# Designing a nanobody against a DjlA N-terminal domain-containing protein

Target, the co-chaperone DjlA N-terminal domain-containing protein from Oscillatoriales: MSRSSIVQKAKKGMIYWAIKACSADAEYNNQEKAAVRKMAGLMGVSEQIVEEIEAVIIEEQKLKEKRNALVYDSTVLWE

Starting nanobody binder, numbered sequentially along the chain: DVQLQASGGGSVQAGGSLRLSCVASQNLSSFFTIGWYRQVPGSQRERVALILFTVALPAGSVEGRFTISRDNAKNSIYLQMNNLKPEDSAVYYCRAAGFAPYWGQGTQVTVSS

Modelled complex:
């Protein structure tokens, strides 16, 4: 794996955790979306990549809600 | 791993102020997402304020009364809480994220009317 590929994965990971921080307890609003995009721009992460990460997080939330409806709850509160 | 130690909680009358501190065991400069959250028993943790890179994002629920800051030289994250209300009573947790999230153990804030 090239150095450039490793650095890009790290940057994407940081964007992922930034969005998760915004969306943990409340809907991810437009002010927060703009802040994430400012961060991504400073890091050289494209708008397309940000949108892909946002889509992943939406699917994660759907799966978490489905799991909770089936099996009471998880003791994992935050990631 | 990174350890976060939160402190500065306590009891205060409504209208009062508190300053929470969170000290990291490692350099915070690589953590581009830092924040404070709070939790009342029986409820999920609620976001209070974040810094994403250089952008401060306080939650609307605190109505501009709280200010998050960081001091990288002291490896510290702060929450200045002004004009406290009984509704602000909770355990407050600091969080820092880079490649993974880390949580502090929490500090209790109790606001009496």
């Amino acid at each position: 794996m090239s150095r450039s590929s490793i650095v890009q994965k790290a940057k994407k990971g940081m964007i992922y955790w930034a969005i998760k921080a915004c969306s943990a307890d409340a809907e991810y609003n437009n002010q927060e979306k703009a802040a994430v995009r400012k961060m991504a721009g400073l890091m050289g992460v494209s708008e397309q990549i940000v949108e892909e990460i946002e889509a992943v997080i939406i699917e994660e939330q759907k799966l978490k809600e489905k799991r909770n409806a089936l099996v009471y709850d998880s003791t994992v509160l935050w990631e | 791993d990174v350890q976060l130690q939160a402190s500065g909680g306590g009891s205060v009358q409504a209208g009062g102020s508190l300053r929470l501190s969170c000290v990291a065991s490692q350099n915070l400069s690589s953590f581009f997402t830092i924040g404070w959250y709070r939790q009342v028993p029986g409820s999920q943790r609620e976001r209070v304020a974040l810094i994403l890179f250089t952008v401060a994002l306080p939650a609307g629920s605190v109505e501009g009364r709280f200010t998050i800051s960081r001091d990288n030289a002291k490896n510290s994250i702060y929450l200045q809480m002004n004009n406290l209300k009984p509704e602000d009573s909770a355990v407050y947790y600091c969080r820092a994220a880079g490649f993974a999230p880390y949580w502090g153990q929490g500090t209790q804030v109790t606001v009496s009317s």

Every structure and outcome here is a computed prediction, and none has been confirmed by experiment.

## Phe32 to Thr, Leu52 to Asn, Gly98 to Tyr, Ala100 to Ser

The binder's Phe32 rests on target Met14 and its Leu52 on target Ala18 and Ala35, while Gly98 and Ala100 graze target Trp17. How do these swaps compare with the starting design, the first incumbent?

Prediction: The variant comes out far behind, with no reliable docking position. Smaller, polar replacements for Phe32 and Leu52 may cover the nonpolar surface poorly.

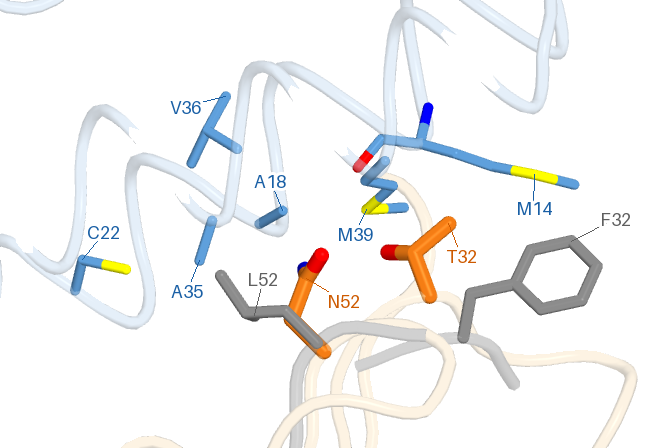
Leu52 to Asn and Phe32 to Thr, overlaid on the earlier pose near target Met14, Ala18 and Ala35, with old side chains gray, new ones orange and target residues blue. Throughout, dashed lines are the polar contacts of just the one model drawn; the discussion ignores those that don't recur across predictions.

## Leu50 to Arg, Phe53 to Lys, Ala97 to Gly, Pro101 to Arg

Leu50 meets target Ala21 and Cys22, and Phe53 target Met39 and Leu42. Pro101 lies against target Trp17, which Ala97 only brushes. What does adding positive charge do?

Prediction: It underperforms badly in silico, and the placement is uncertain. Charged groups are costly to bury against such greasy partners, a plausible cause.

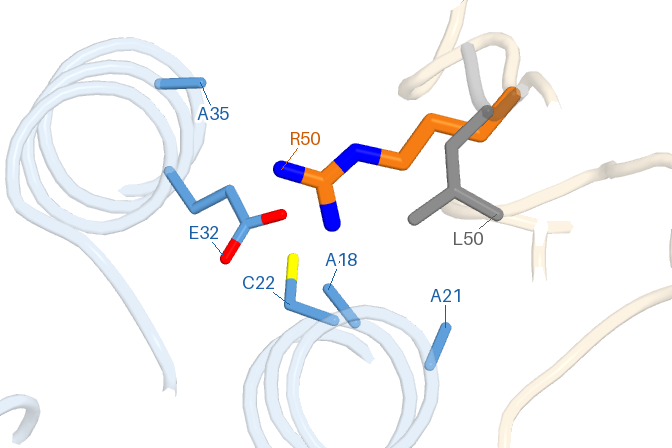
Leu50 to Arg, overlaid on the earlier pose near target Ala21 and Cys22.

## Leu52 to Phe, Val55 to Phe, Leu57 to Tyr

These CDR2 residues share target Ala35, and also reach target Ala18, Lys38 and Gln31/Glu32, respectively. How do aromatic rings fare here?

Prediction: This step comes out behind and finds no dependable pose. The rings may crowd one another against the helix.

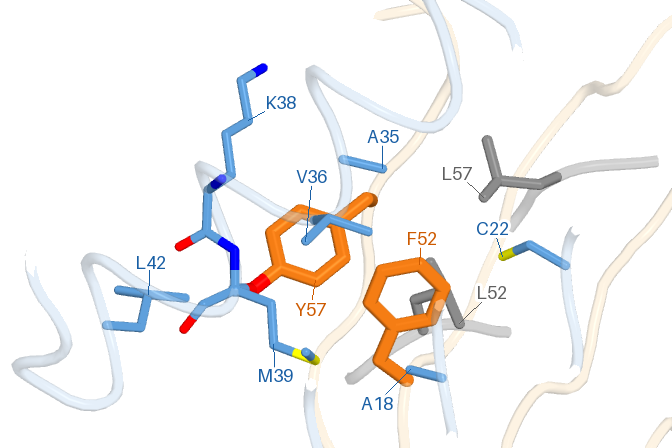
Leu52 to Phe and Leu57 to Tyr near target Ala18, Ala35 and Lys38.

## Thr33 to Leu, Phe53 to Val

Thr33 touches target Ala18, and Phe53 covers target Met39 and Leu42. What if one grows and the other shrinks?

Prediction: The pair underperforms in silico, without a trustworthy pose. Valine may lack the reach of the ring it replaces.

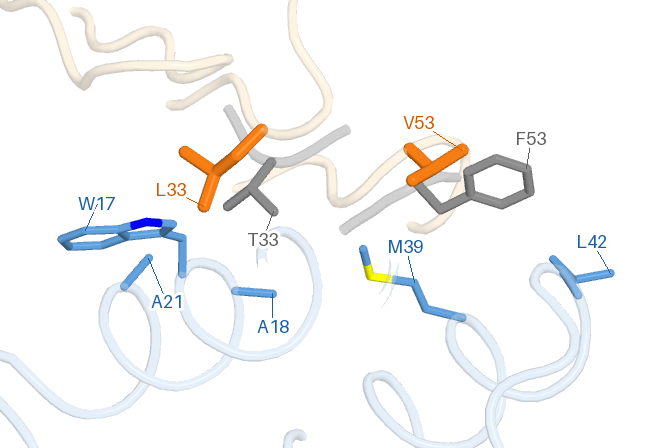
Thr33 to Leu and Phe53 to Val near target Ala18, Met39 and Leu42.

## Thr33 to Val, Val55 to Gln, Pro58 to Phe, Phe99 to Pro

Thr33 sits on target Ala18 and Val55 on target Ala35 and Lys38, while Pro58 has no lasting contact. Phe99 touches target Ala10 and Met14, and its backbone hydrogen-bonds to target Trp17. What follows from changing them together?

Prediction: The variant comes out ahead and becomes the incumbent. The pose shifts: Val33 meets target Ala21, Pro99 lies on target Trp17, and Phe53 gains target Ala18 and Val36. Gln55 hydrogen-bonds to the backbone of target Ala35, and Phe58's backbone to target Gln31, while Tyr37 and Arg47 each lose a hydrogen bond. Better seating of the nonpolar side chains may explain the gain, though no swap is isolated.

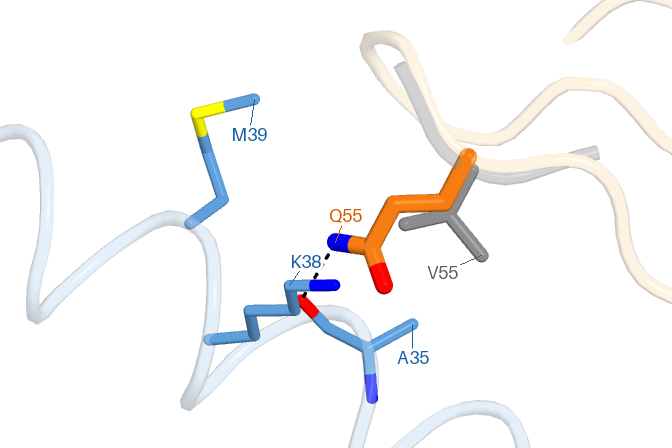
Val55 to Gln beside target Ala35, Lys38 and Met39.

## Thr54 to Ala, Leu57 to Gly, Phe58 to Glu

Thr54 contacts target Met39, Leu57 spans target Gln31, Glu32 and Ala35, and Phe58's backbone bonds to target Gln31. How does the loop respond?

Prediction: It falls far behind, and no convincing pose emerges. Glycine removes a packing side chain, and target Glu32 may repel the new glutamate.

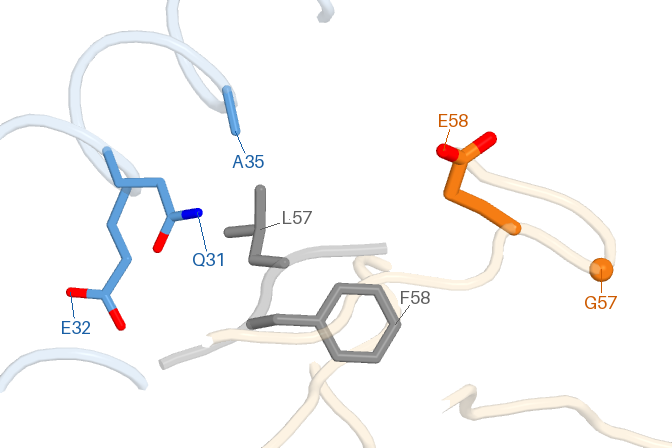
Leu57 to Gly and Phe58 to Glu, overlaid on the earlier pose near target Gln31, Glu32 and Ala35.

## Leu50 to Ile, Leu57 to Ile, Pro101 to Asp

Leu50 now only skims target Glu32, Leu57 lies on target Gln31, Glu32 and Ala35, and Pro101 has no regular partner. What do two isomers and an acid change?

Prediction: They outperform the incumbent in silico and are carried forward. The contacts do not explain why: Ile50 still skims target Glu32, Ile57 loses target Ala35, Gln55 loses its hydrogen bond, and Asp101 sits near the like charge of target Asp25.

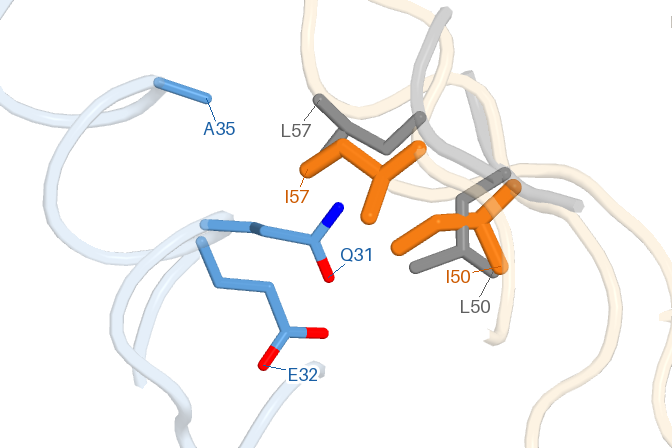
Leu57 to Ile and Leu50 to Ile beside target Gln31, Glu32 and Ala35.

## Thr54 to Ile, Ala97 to Pro, Gly98 to Tyr

These residues only graze target Met39, Ala21 and Trp17, respectively. What happens with larger side chains?

Prediction: The design underperforms by a wide margin in silico. Each new residue presses on its partner, but Pro99 leaves target Trp17, and Arg47 and Arg95 lose hydrogen bonds to the target backbone. The swaps may distort CDR3.

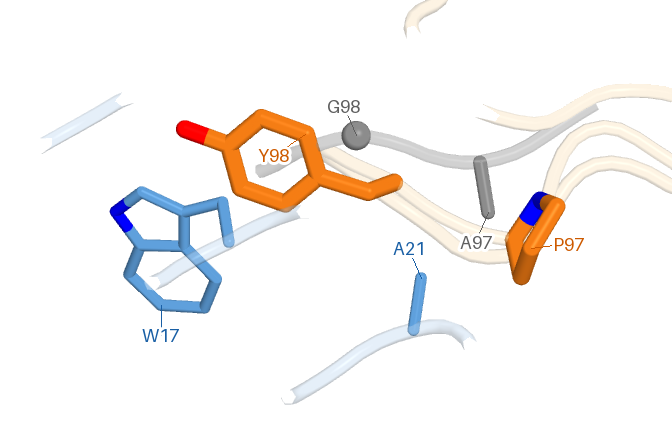
Gly98 to Tyr and Ala97 to Pro beside target Trp17 and Ala21.

## Leu28 to Ile, Phe53 to Gly, Gln55 to Asp, Phe58 to Tyr

Phe53 nestles among target Met14, Ile15, Ala18, Val36 and Met39. Gln55 touches target Ala35, Phe58 brushes target Gln31, and Leu28 has no stable contact. Where does this set land?

Prediction: It lands far behind the incumbent. Asp55 forms a salt bridge with target Lys38, but Gly53 keeps only a faint touch on target Met39. Emptying that hydrophobic patch is the likeliest cost.

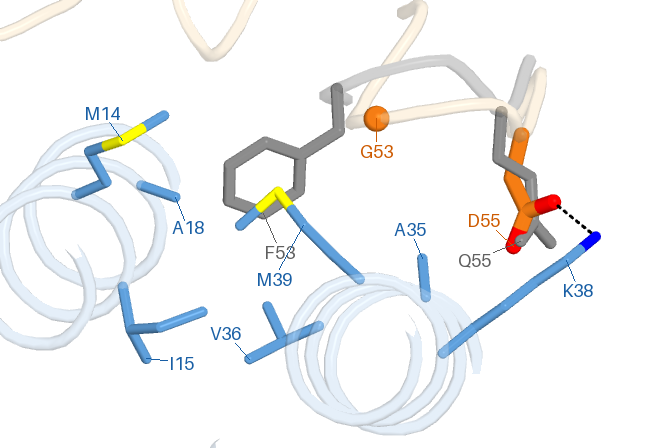
Phe53 to Gly and Gln55 to Asp near target Met14, Val36, Lys38 and Met39.

## Phe32 to Tyr, Val33 to Ile, Ile50 to Tyr, Ile57 to Gln

Phe32 covers target Met14, Trp17 and Ala18, and Val33 target Ala21. Ile50 skims target Glu32, while Ile57 rests on target Gln31 and Glu32. How does a more polar set compare?

Prediction: In silico, it underperforms. Tyr32 keeps the same partners, Ile33 adds target Cys22 and Tyr50 hydrogen-bonds to target Glu32, which Gln57 loses. The new bonding may not repay the cost of shedding water from polar groups.

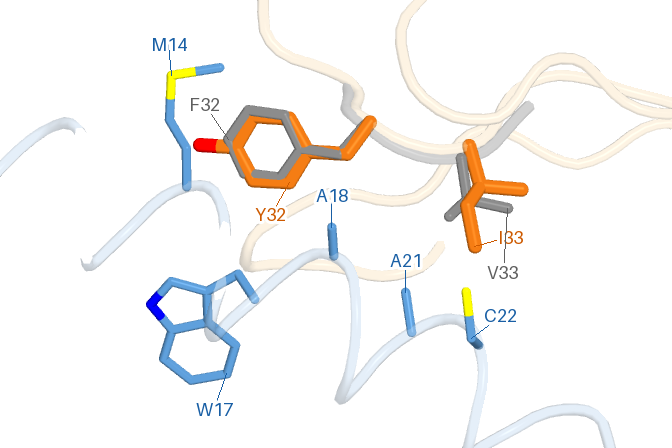
Phe32 to Tyr and Val33 to Ile near target Met14, Trp17, Ala21 and Cys22.

## Val33 to Tyr, Ile57 to Val, Pro99 to Trp

Val33 sits on target Ala21, Ile57 on target Gln31 and Glu32, and Pro99 on target Trp17. What comes of redistributing the bulk?

Prediction: The variant comes out behind. Tyr33 adds target Cys22 and Trp99 stays on target Trp17, but Val57 loses target Glu32 and Phe53 loses target Val36. The large rings may nudge CDR2 out of place.

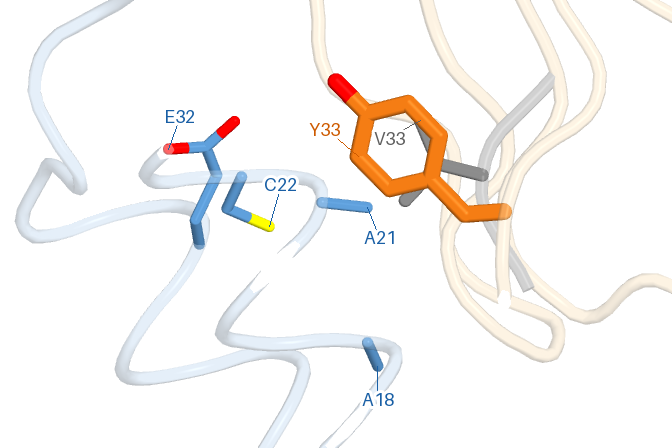
Val33 to Tyr near target Ala18, Ala21, Cys22 and Glu32.

## Phe32 to Ile, Phe53 to Tyr, Ala97 to Tyr

Phe32 lies across target Met14, Trp17 and Ala18, Phe53 fills the neighboring hydrophobic patch, and Ala97 grazes target Ala21. What is the effect?

Prediction: This combination underperforms in silico. Ile32 keeps its partners and Tyr97 leans on target Ala21, but Tyr53 loses target Ile15, Ala18 and Val36. Its hydroxyl may suit the patch poorly, and hydrogen bonds from Arg47 and Arg95 also disappear.

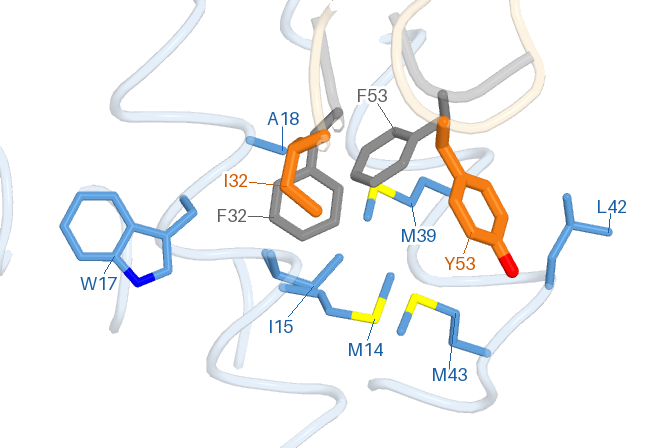
Phe53 to Tyr and Phe32 to Ile near target Met14, Ile15, Ala18 and Met39.

## Ile34 to Leu, Ala100 to Gly

Neither binder residue touches the target consistently. What do these swaps do?

Prediction: The pair comes out ahead, giving a new incumbent. Both positions remain out of contact, though Ile50 now settles against target Glu32. Any benefit is probably indirect, perhaps through internal packing or loop shape.

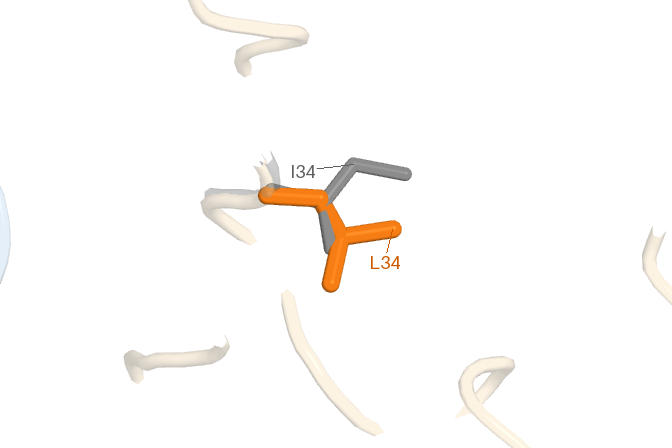
Ile34 to Leu, with no target residue near enough to draw.

## Arg95 to Gly, Pro99 to Tyr

Arg95 forms a salt bridge with target Asp25 and hydrogen-bonds to the backbone of target Ala21, while Pro99 meets target Trp17. How does CDR3 take the change?

Prediction: The design drops far behind. Gly95 loses contact, while Tyr99 stays on target Trp17. Adding glycine and removing proline may leave the loop too flexible.

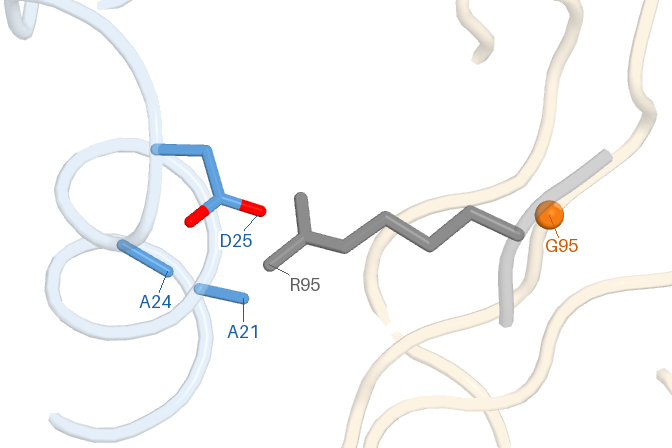
Arg95 to Gly near target Ala21, Ala24 and Asp25.

## Thr54 to Ile, Gln55 to Asp, Ala56 to Pro, Ala97 to Ser

Thr54 brushes target Met39 and Ala97 target Ala21. Gln55 rests on target Ala35, and Ala56 has no fixed partner. How does this group fare?

Prediction: It comes out about level, so the incumbent stays. Ile54 packs against target Met39 and Asp55 pairs with target Lys38, without net gain. Their tolerance here suggests that other swaps drove the earlier losses involving them.

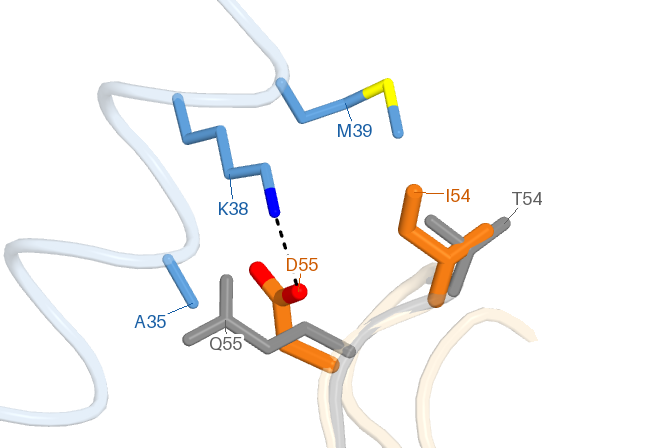
Gln55 to Asp and Thr54 to Ile beside target Ala35, Lys38 and Met39.

## Phe32 to Pro, Arg95 to Ser

Phe32 covers target Met14, Trp17 and Ala18, and Arg95 bonds with target Ala21 and Asp25. What if both become smaller?

Prediction: The variant roughly ties in silico and is not kept. Pro32 retains the same partners, while Ser95 loses contact. Unless proline compensates, Arg95's salt bridge seems dispensable, pointing to Gly95 itself or Tyr99 in the earlier loss.

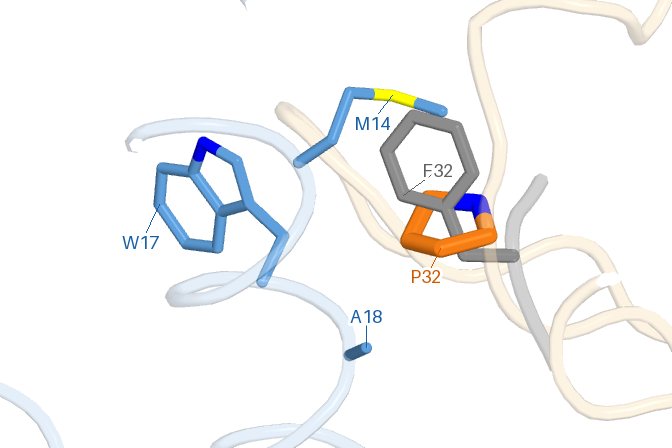
Phe32 to Pro beside target Met14, Trp17 and Ala18.

## Leu52 to Phe, Arg95 to Lys, Pro99 to Asp

Leu52 fits against target Cys22, Glu32 and Ala35, Arg95 bonds with target Ala21 and Asp25, and Pro99 lies on target Trp17. What results?

Prediction: The variant underperforms heavily in silico. Lys95 preserves both bonds, but Asp99 hardly reaches target Trp17. Phe52 trades target Glu32 for Ala18 and Val36, while Phe53 loses target Ile15 and Arg47 its salt bridge to target Asp25. Crowding and poorer tryptophan cover may both contribute.

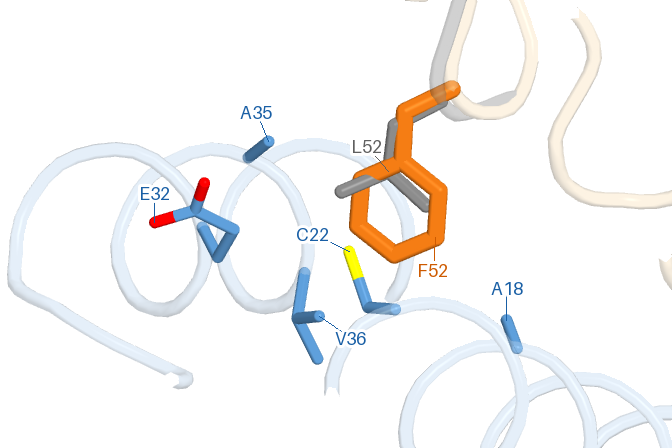
Leu52 to Phe among target Ala18, Cys22, Glu32, Ala35 and Val36.

## Ile57 to Tyr, Phe58 to Tyr, Pro99 to Ser

Ile57 touches target Gln31 and Glu32, Phe58 skims target Gln31, and Pro99 meets target Trp17. How do hydroxyl-bearing replacements compare?

Prediction: They come out far behind. Tyr57 exchanges target Glu32 for Ala35, Tyr58 loses contact, and Ser99 only grazes target Trp17. Phe53 also slips off target Met14 and Ile15, suggesting a loosened hydrophobic core.

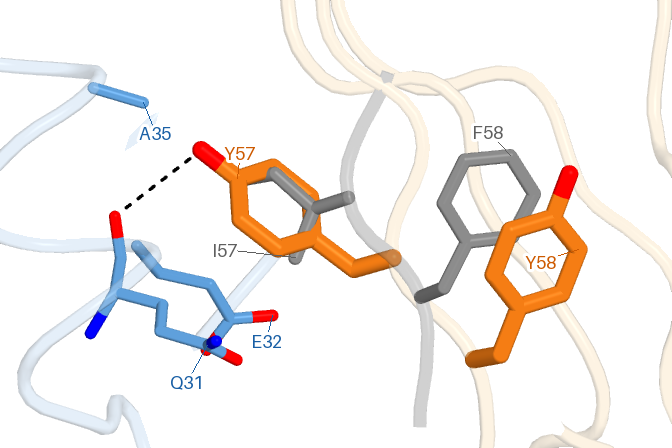
Ile57 to Tyr and Phe58 to Tyr near target Gln31, Glu32 and Ala35.

## The resulting design

The overall best is the incumbent from the Ile34 to Leu and Ala100 to Gly step. It also carries Val33, Ile50, Gln55, Ile57, Phe58, Pro99 and Asp101. It comes out far ahead of the start in the prediction, with moderate confidence in its interface.

Final sequence: DVQLQASGGGSVQAGGSLRLSCVASQNLSSFFVLGWYRQVPGSQRERVAIILFTQAIFAGSVEGRFTISRDNAKNSIYLQMNNLKPEDSAVYYCRAAGPGDYWGQGTQVTVSS

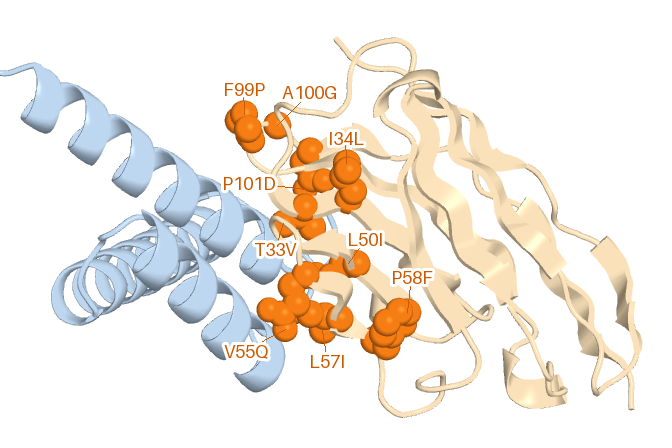
The whole final complex, with the target pale blue, the binder pale orange and side chains differing from the start as orange spheres.

## What this target wants from a binder

The predictions favor close nonpolar packing on the target's helices, although grouped swaps make each preference an inference. Binder Phe53 covers target Met14, Ile15, Ala18, Val36 and Met39, and Pro99 rests on target Trp17. Every variant replacing either falls behind. Medium aliphatic side chains suit binder positions 50, 52 and 57 around target Glu32, and compact Val33 suits target Ala21. Position 32 appears to prefer a nonpolar ring, Phe or Pro, over target Met14, Trp17 and Ala18.

Binder Arg47 forms modelled salt bridges with target Asp25 and Glu32, but is never swapped, so its importance is untested. Salt bridges from positions 55 and 95 bring no clear advantage.

The predictions disfavor charged or polar groups on the hydrophobic patch, aromatic rings at binder positions 33, 52, 57, 97 and 98, and extra contacts that displace existing ones.